# Reading a Nanobody Interface on Cse2/CasB, One Edit at a Time

A tryptophan exposed in a loop is the most distinctive feature of this binding site. It offers a binder a broad aromatic face, and beside it runs a helix carrying both greasy and positively charged side chains. The target is the type I-E CRISPR-associated protein Cse2/CasB, a component of the bacterial Cascade complex, and the binder is a nanobody. The structures and binding effects described here were all computed; none was measured.

Target sequence: MEANGTAPPTADSSPSSWEHRFVEGVIRRCGQDKGLAAKLRRADNPAMEYQSWELLASFGVDLEWENQRLPFVTVASAIAKSKAERDGKLTLGQAIARCYEDGKESNQAKARLRRLLACNDLPEVCRILRSTLSLIDSKVARPLNFTRLLKELRLFPFDDKRVKAQWAQDFYSHSAHADSEEAPS

Starting nanobody sequence: EVQLVESGGGLVQPGGSLRLSCAASGRTGRILIMAWFRQAPGQEREFVAGIHLILDDILYADSVRGRFTNSRDNSKNTLYLQMNSLRAEDTAVYYCAAVRKNIPLSEFGVSEADYWGQGTLVTVSS

Predicted complex (target, then binder):
Amino acid sequence: MEANGTAPPTADSSPSSWEHRFVEGVIRRCGQDKGLAAKLRRADNPAMEYQSWELLASFGVDLEWENQRLPFVTVASAIAKSKAERDGKLTLGQAIARCYEDGKESNQAKARLRRLLACNDLPEVCRILRSTLSLIDSKVARPLNFTRLLKELRLFPFDDKRVKAQWAQDFYSHSAHADSEEAPS
Amino acid sequence: EVQLVESGGGLVQPGGSLRLSCAASGRTGRILIMAWFRQAPGQEREFVAGIHLILDDILYADSVRGRFTNSRDNSKNTLYLQMNSLRAEDTAVYYCAAVRKNIPLSEFGVSEADYWGQGTLVTVSS
Repeated sequence: MEANGTAPPTADSSPSSWEHRFVEGVIRRCGQDKGLAAKLRRADNPAMEYQSWELLASFGVDLEWENQRLPFVTVASAIAKSKAERDGKLTLGQAIARCYEDGKESNQAKARLRRLLACNDLPEVCRILRSTLSLIDSKVARPLNFTRLLKELRLFPFDDKRVKAQWAQDFYSHSAHADSEEAPS
Repeated sequence: EVQLVESGGGLVQPGGSLRLSCAASGRTGRILIMAWFRQAPGQEREFVAGIHLILDDILYADSVRGRFTNSRDNSKNTLYLQMNSLRAEDTAVYYCAAVRKNIPLSEFGVSEADYWGQGTLVTVSS
């Protein structure tokens, strides 16, 4: 006989991750509460980060542990600034390439990627991302996969090499531009 | 610190099912991987199934693939092992383990675990 009645109260065939619930929650709250959205837009500035702390704590984020806190505040601020209505599918590497007409061949796009790949710790990555995410918001209409970005930033302090490889791989993935740029010889 | 508590073990007939749980408590934010190991009498402790808590990668030992399923419900700190089509050779003490270091699941052995539970006994017998 299966042990019944000890299962969690919700369906458990494919539970959403903490990161996914956070991203969906922030999107919903920013749509409902303009004051909170304004606080989150400012919170990627270290001097104003504390304005996000009530929200972060309500999702169980450890405010004393910088390596947990910074990924969450960075993504919350990006969501609020983008005014995203849903989580997207675009990875960070794909988005950087899409900021420029030449895509992965753009020297400007490559320079943006190289700056991220040169970062040595999570605070540095988050500082660089502030401007990179602003550029993506202004140049790319498709929303980022904020859940994936949050997972990448959470992993970064433990395995930055893997995260950087994923960003580079996504940036250099095949595109229609690659085929049109090659001339037959 | 981190405490792991297993539950759900018991006596079941061959072909039956059990669902194990591992509840993690304490400072769990630094755990990256959780896994199930098992140890039959007279045998070494062996890997059964593992999951990366950020990447959601899952690995099963060949002996349980297709019969056992890892899952997590709405709790980010609770791991379940659904065990179906149980056989006599599945009889063992099942242990939950956790690691703070980012290692490939295929390299997760006994020596890599930072935390262990006390174990829950599964007996498959007619």

Residues are numbered sequentially along each chain, not by an antibody numbering scheme.

The tryptophan is the target's W65, and the neighboring helix contributes K151, R154, L155, F158 and R162, with D159 close by. In the starting model, the binder reached this surface with three loops. From CDR1, R30 packed against W65 and L32 against F158. From CDR2, I54 lay against K151, R154 and L155, while L55 met L155 and R162. Two CDR2 acids formed salt bridges, D56 with K151 and D57 with R162. From CDR3, N102 hydrogen-bonded to D159. This design was the first template, meaning the best version so far, against which each mutant was compared.

## 1. G29V

The first mutant changed G29, in the binder's CDR1, to valine. With no side chain to offer, G29 made only light contact with the target's W65, Q68 and R154. The calculation strongly disfavored the edit, and the template stayed as it was. No dependable placement emerged for V29 against the target, so there were no new contacts to interpret. The glycine's slight contacts do not explain so large a predicted loss.

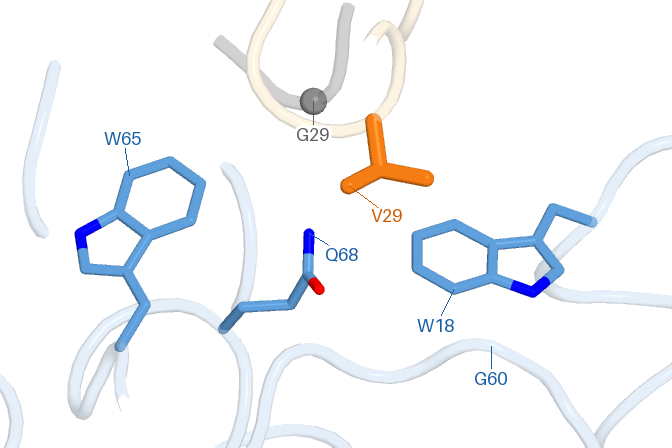
Close-up of G29V, with the old side chain in gray, the new one in orange and the target's W18, G60, W65 and Q68 in blue. Dashes in these pictures mark polar contacts in a single prediction; the text follows the consensus of the predictions, so the two can differ.

## 2. N102V

This edit replaced N102, in CDR3, with valine. The asparagine packed against the target's D159 and hydrogen-bonded to it. The result was a large predicted loss, so N102 was kept. The model did not settle on a reliable arrangement for the mutant. A likely reason is that valine, being nonpolar, cannot replace the hydrogen bond to a charged aspartate.

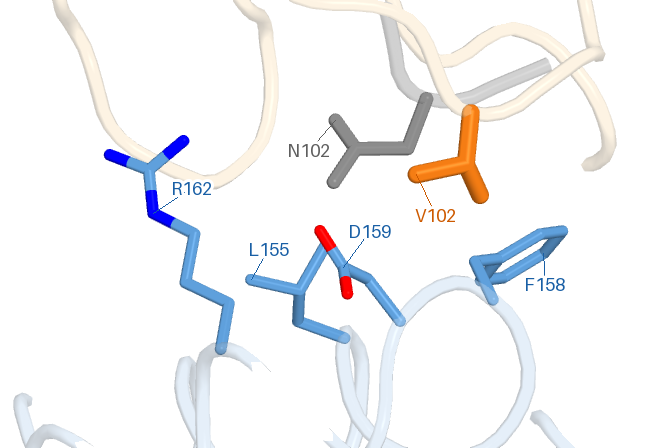
Close-up of N102V, laid onto the earlier design's pose, with the target's L155, F158, D159 and R162.

## 3. G29K

Here G29 was changed to lysine, a long, positively charged residue. The template still had glycine at this position, lightly touching W65, Q68 and R154. The edit is predicted to be harmless, with no real change in either direction, and it was not carried forward. The binder shifted, and K29 packed against the target's D62 and W65 while forming a salt bridge with D62. Elsewhere, I54 lost its packing against K151, which may have offset the new contacts. Since lysine is larger than valine, size alone cannot account for the poor result with G29V.

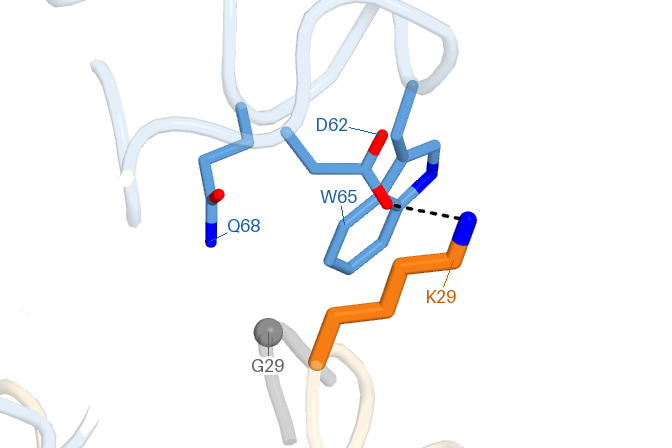
Close-up of G29K, with the target's D62, W65 and Q68.

## 4. N102I

At N102, the edit was now to isoleucine, another aliphatic residue and a bulkier one than valine. The asparagine's hydrogen bond and packing with D159 were again what stood to change. The mutant is predicted to destabilize the complex severely, and the template kept N102. Once more, no trustworthy placement was found. Two nonpolar side chains had now fared badly here, which fits the idea that the position needs a polar partner for D159.

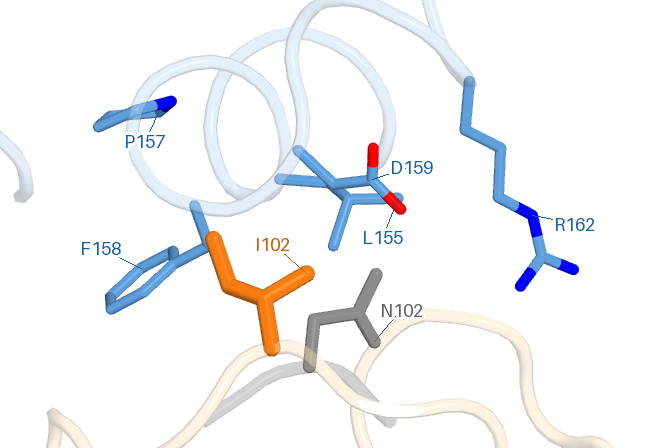
Close-up of N102I, laid onto the earlier design's pose, with the target's L155, P157, F158, D159 and R162.

## 5. L55Y

L55, in CDR2, packed against the target's L155 and R162. The edit put tyrosine there, exchanging a compact aliphatic side chain for a larger aromatic one with a polar hydroxyl. It is expected to reduce affinity, a plain loss rather than a drastic one, and L55 stayed. The model gave no reliable position for Y55. Tyrosine's added size and polarity may suit the surface around L155 less well than leucine does.

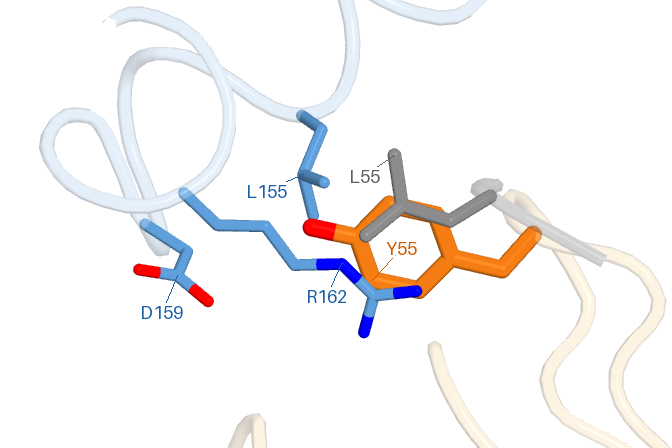
Close-up of L55Y, with the target's L155, D159 and R162.

## 6. R100G

R100, in CDR3, carried a long, charged side chain that only grazed the target's F158. The edit cut it back to glycine. The calculation favored this mutant by a plain margin, and R100G was carried into the template. G100 itself still only grazed F158, but the binder shifted: R27 formed a salt bridge with the target's E64, and L32 added packing against L155. The arginine had been contributing little direct contact, so removing its bulk may have let the other loops settle better.

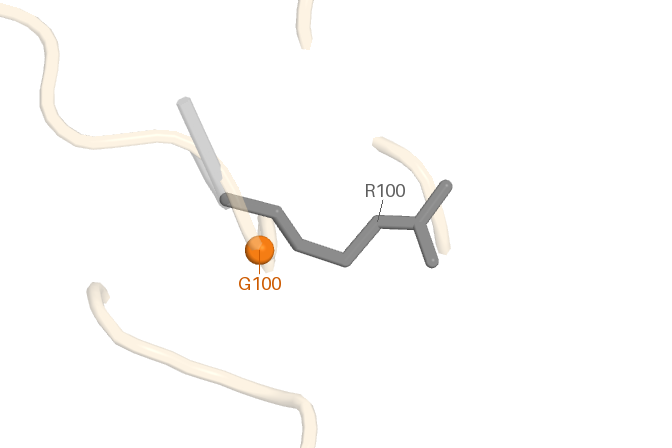
Close-up of R100G, where no target residue is close enough to be drawn.

## 7. R30E

In the updated template, R30 of CDR1 made only light contact with W65 and F158. This edit reversed its charge by substituting glutamate. The outcome was a predicted gain, again a plain one, and R30E joined R100G in the template. E30 packed against W65, and so did R27, which gave up its salt bridge with E64. I54 also gained packing against F158. One possible reason is that the edit removed a positive charge from a site that already holds the target's K151 and R154.

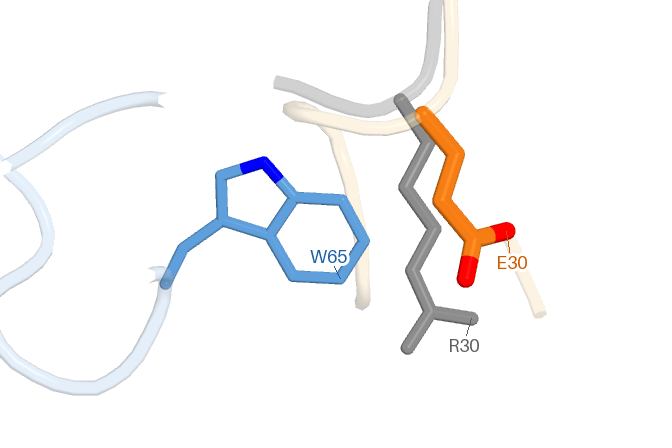
Close-up of R30E, with the target's W65.

## 8. H52S

H52, in CDR2, lightly touched the target's L155. The edit to serine replaced its ring with a small polar group. This is predicted to be very harmful, and the histidine was retained. The mutant had no dependable placement on the target. So slight a contact does not explain so large an effect, and the histidine's importance may lie outside its direct contacts.

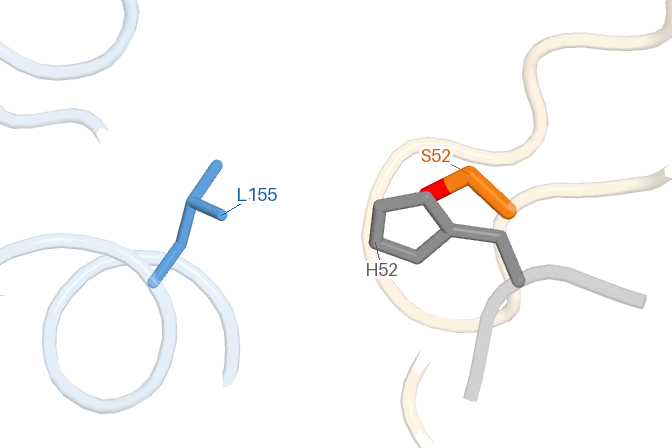
Close-up of H52S, with the target's L155.

## 9. L32Y

L32, in CDR1, packed against both L155 and F158, the greasy part of the target's helix. The edit introduced tyrosine, which could in principle stack on an aromatic neighbor but is bulkier and carries a hydroxyl. A large predicted loss followed, and L32 remained. The model found no convincing arrangement for Y32. The likely reason is that the larger, partly polar side chain fits poorly where leucine had sat against two nonpolar residues.

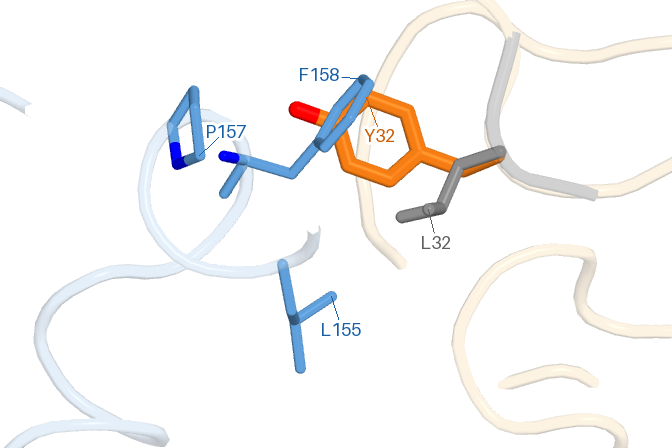
Close-up of L32Y, laid onto the earlier design's pose, with the target's L155, P157 and F158.

## 10. E30S

The edit turned E30, which packed against W65, into serine, a smaller and uncharged residue. The mutant came out level with the template, with no meaningful predicted change, and E30 was kept. S30 touched W65 and F158 only lightly, the binder shifted, and N74 lost its packing against the target's W18. This near-tie suggests that glutamate's charge is not essential at position 30. The earlier gain from R30E may therefore owe more to losing arginine than to acquiring glutamate.

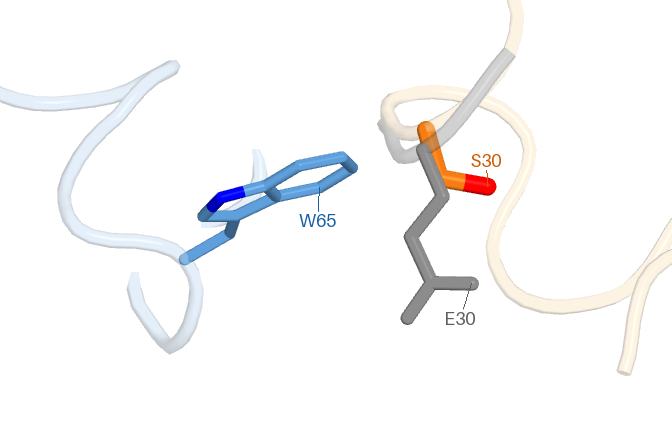
Close-up of E30S, with the target's W65.

## 11. N102D

This edit returned to N102, still packed against D159 and hydrogen-bonded to it, and changed it to aspartate. The two side chains are similar in size, but aspartate is negatively charged, as is D159. The mutant is predicted to stabilize the complex, a plain improvement, and N102D entered the template alongside R100G and R30E. D102 still packed against D159, now with two like charges close together, but it also formed a salt bridge with the target's R162. That attraction probably outweighed the repulsion.

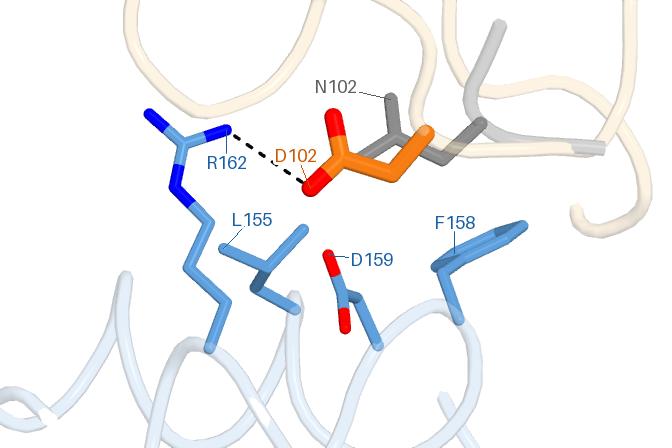
Close-up of N102D, with the target's L155, F158, D159 and R162.

## 12. I31D

I31, in CDR1, lightly touched F158. The edit gave this position a negatively charged aspartate. It is expected to reduce affinity by a plain margin, so the isoleucine stayed. The binder shifted, yet D31 still made only light contact with F158. A charged group is a poor match for a nonpolar aromatic ring, which may account for part of the loss.

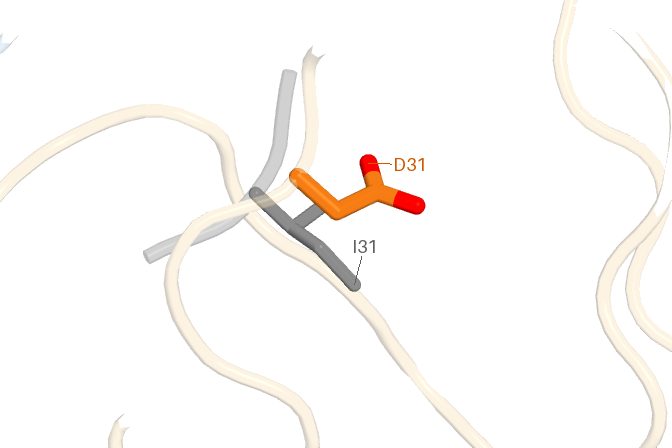
Close-up of I31D, where no target residue is close enough to be drawn.

## 13. L55D

L55 was edited again, this time to aspartate. In the current template, the leucine packed against L155. The calculation disfavored the mutant heavily, and L55 was retained. The binder adopted a different placement, in which D55 formed a salt bridge with the target's R115, a residue outside the usual site. That new charge pair evidently did not make up for the change. Like tyrosine before it, aspartate lacks leucine's purely aliphatic character, which L155 probably favors.

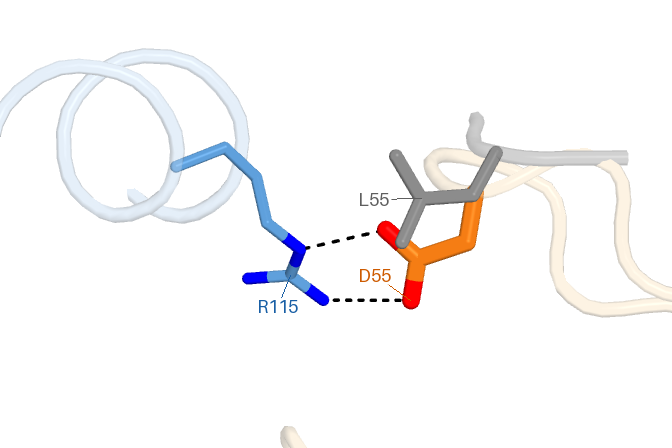
Close-up of L55D, with the old binder laid onto the new pose and the target's R115.

## 14. H52T

At H52, the edit was to threonine. The histidine now made light contacts with both L155 and R162. The mutant is predicted to destabilize the complex strongly, and H52 was kept. As with serine, the model could not place the variant dependably. Neither small hydroxyl-bearing residue replaced the histidine, though its modest contacts still do not show why it matters.

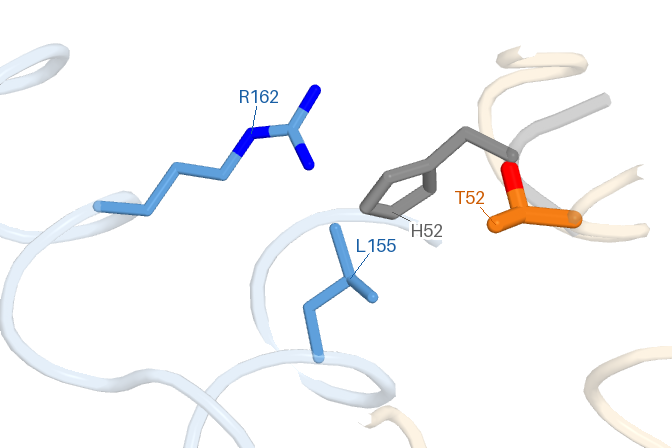
Close-up of H52T, with the target's L155 and R162.

## 15. G100F

G100, the glycine introduced earlier in CDR3, grazed F158. The edit filled the position with phenylalanine, a large aromatic residue. The outcome was a large predicted loss, and the glycine remained. F100 did no more than graze F158 itself, while the shifted binder lost R27's packing against W65. Together with the gain from removing arginine, this suggests that a bulky side chain is unwelcome here.

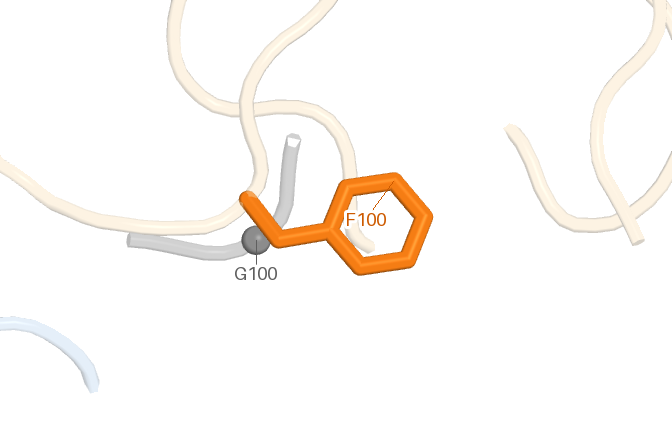
Close-up of G100F, where no target residue is close enough to be drawn.

## 16. E30S

The serine edit at E30 was repeated, now in the template containing D102. In this setting, E30 only lightly touched F158. The edit is again predicted to be harmless, neither helping nor hurting appreciably, and E30 stayed. S30 made light contact with W65 and F158 after a shift in the binder. With so little contact before or after, a neutral result is unsurprising.

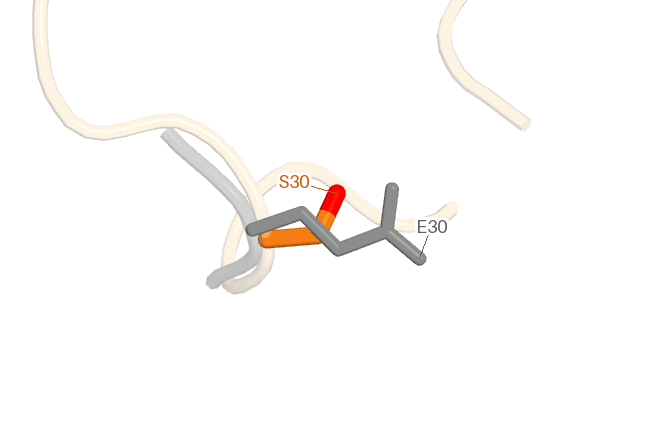
Close-up of E30S in the template containing D102, where no target residue is close enough to be drawn.

## 17. I58V

I58, toward the end of CDR2, lightly touched the target's D12. The edit to valine removed only a little aliphatic bulk. The calculation saw essentially no difference, and I58 was kept. V58 held no steady contact with the target. The original contact was slight and the two residues are chemically alike, which probably explains the tie.

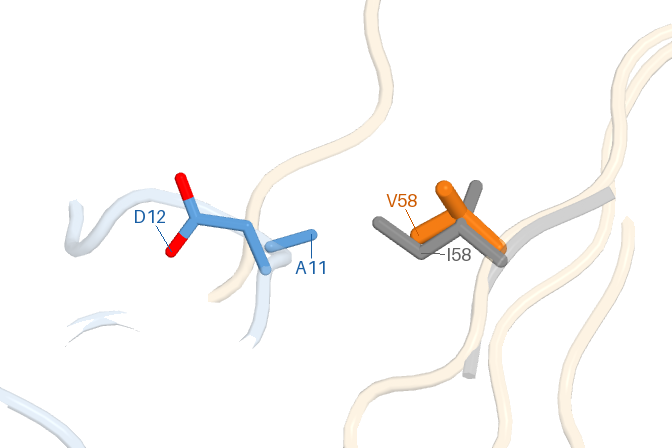
Close-up of I58V, with the target's A11 and D12.

## The best design and what this target wants

The best design was the template carrying R30E, R100G and N102D. Its predicted advantage over the starting nanobody was large.

Final nanobody sequence: EVQLVESGGGLVQPGGSLRLSCAASGRTGEILIMAWFRQAPGQEREFVAGIHLILDDILYADSVRGRFTNSRDNSKNTLYLQMNSLRAEDTAVYYCAAVGKDIPLSEFGVSEADYWGQGTLVTVSS

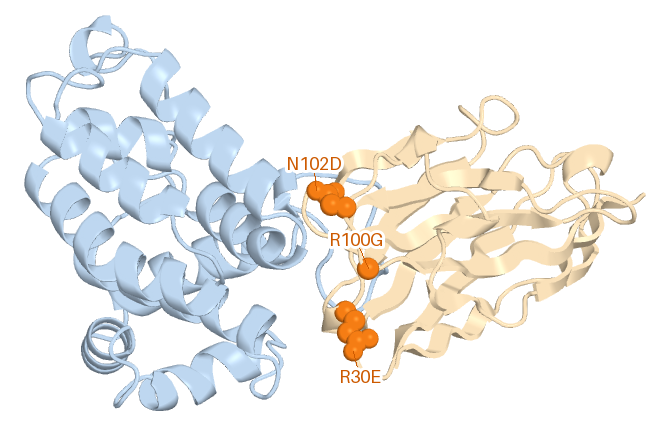
The whole final complex, with the target in pale blue, the binder in pale orange and the side chains that differ from the start shown as orange spheres.

The predictions favor an aliphatic core against the target's helix. In the final model, the binder's L32 packed on L155 and F158, and L55 on L155. Tyrosine was disfavored at both positions, and aspartate at 55 as well. I54 spanned K151, R154, L155 and F158, but it was never varied, so its importance is inferred from contacts alone.

Around that core, charge needs careful placement. Position 102 favored a polar or acidic side chain: asparagine served D159, and aspartate did better while pairing with R162. Valine and isoleucine should be avoided there. The binder's D56 formed a salt bridge with K151, and R27 packed on W65. Both look worth keeping, although neither was tested directly.

Other positions call mainly for restraint. Position 100 favored glycine over arginine or phenylalanine. At 30, glutamate improved on arginine and serine matched glutamate, so avoiding arginine seems to matter more than adding a negative charge. Histidine at 52 should stay, since serine and threonine both brought large predicted losses for reasons the contacts leave open. At 29, lysine was tolerated but valine was not, again without a clear cause. Aspartate is best avoided at 31, while 58 accepted either isoleucine or valine.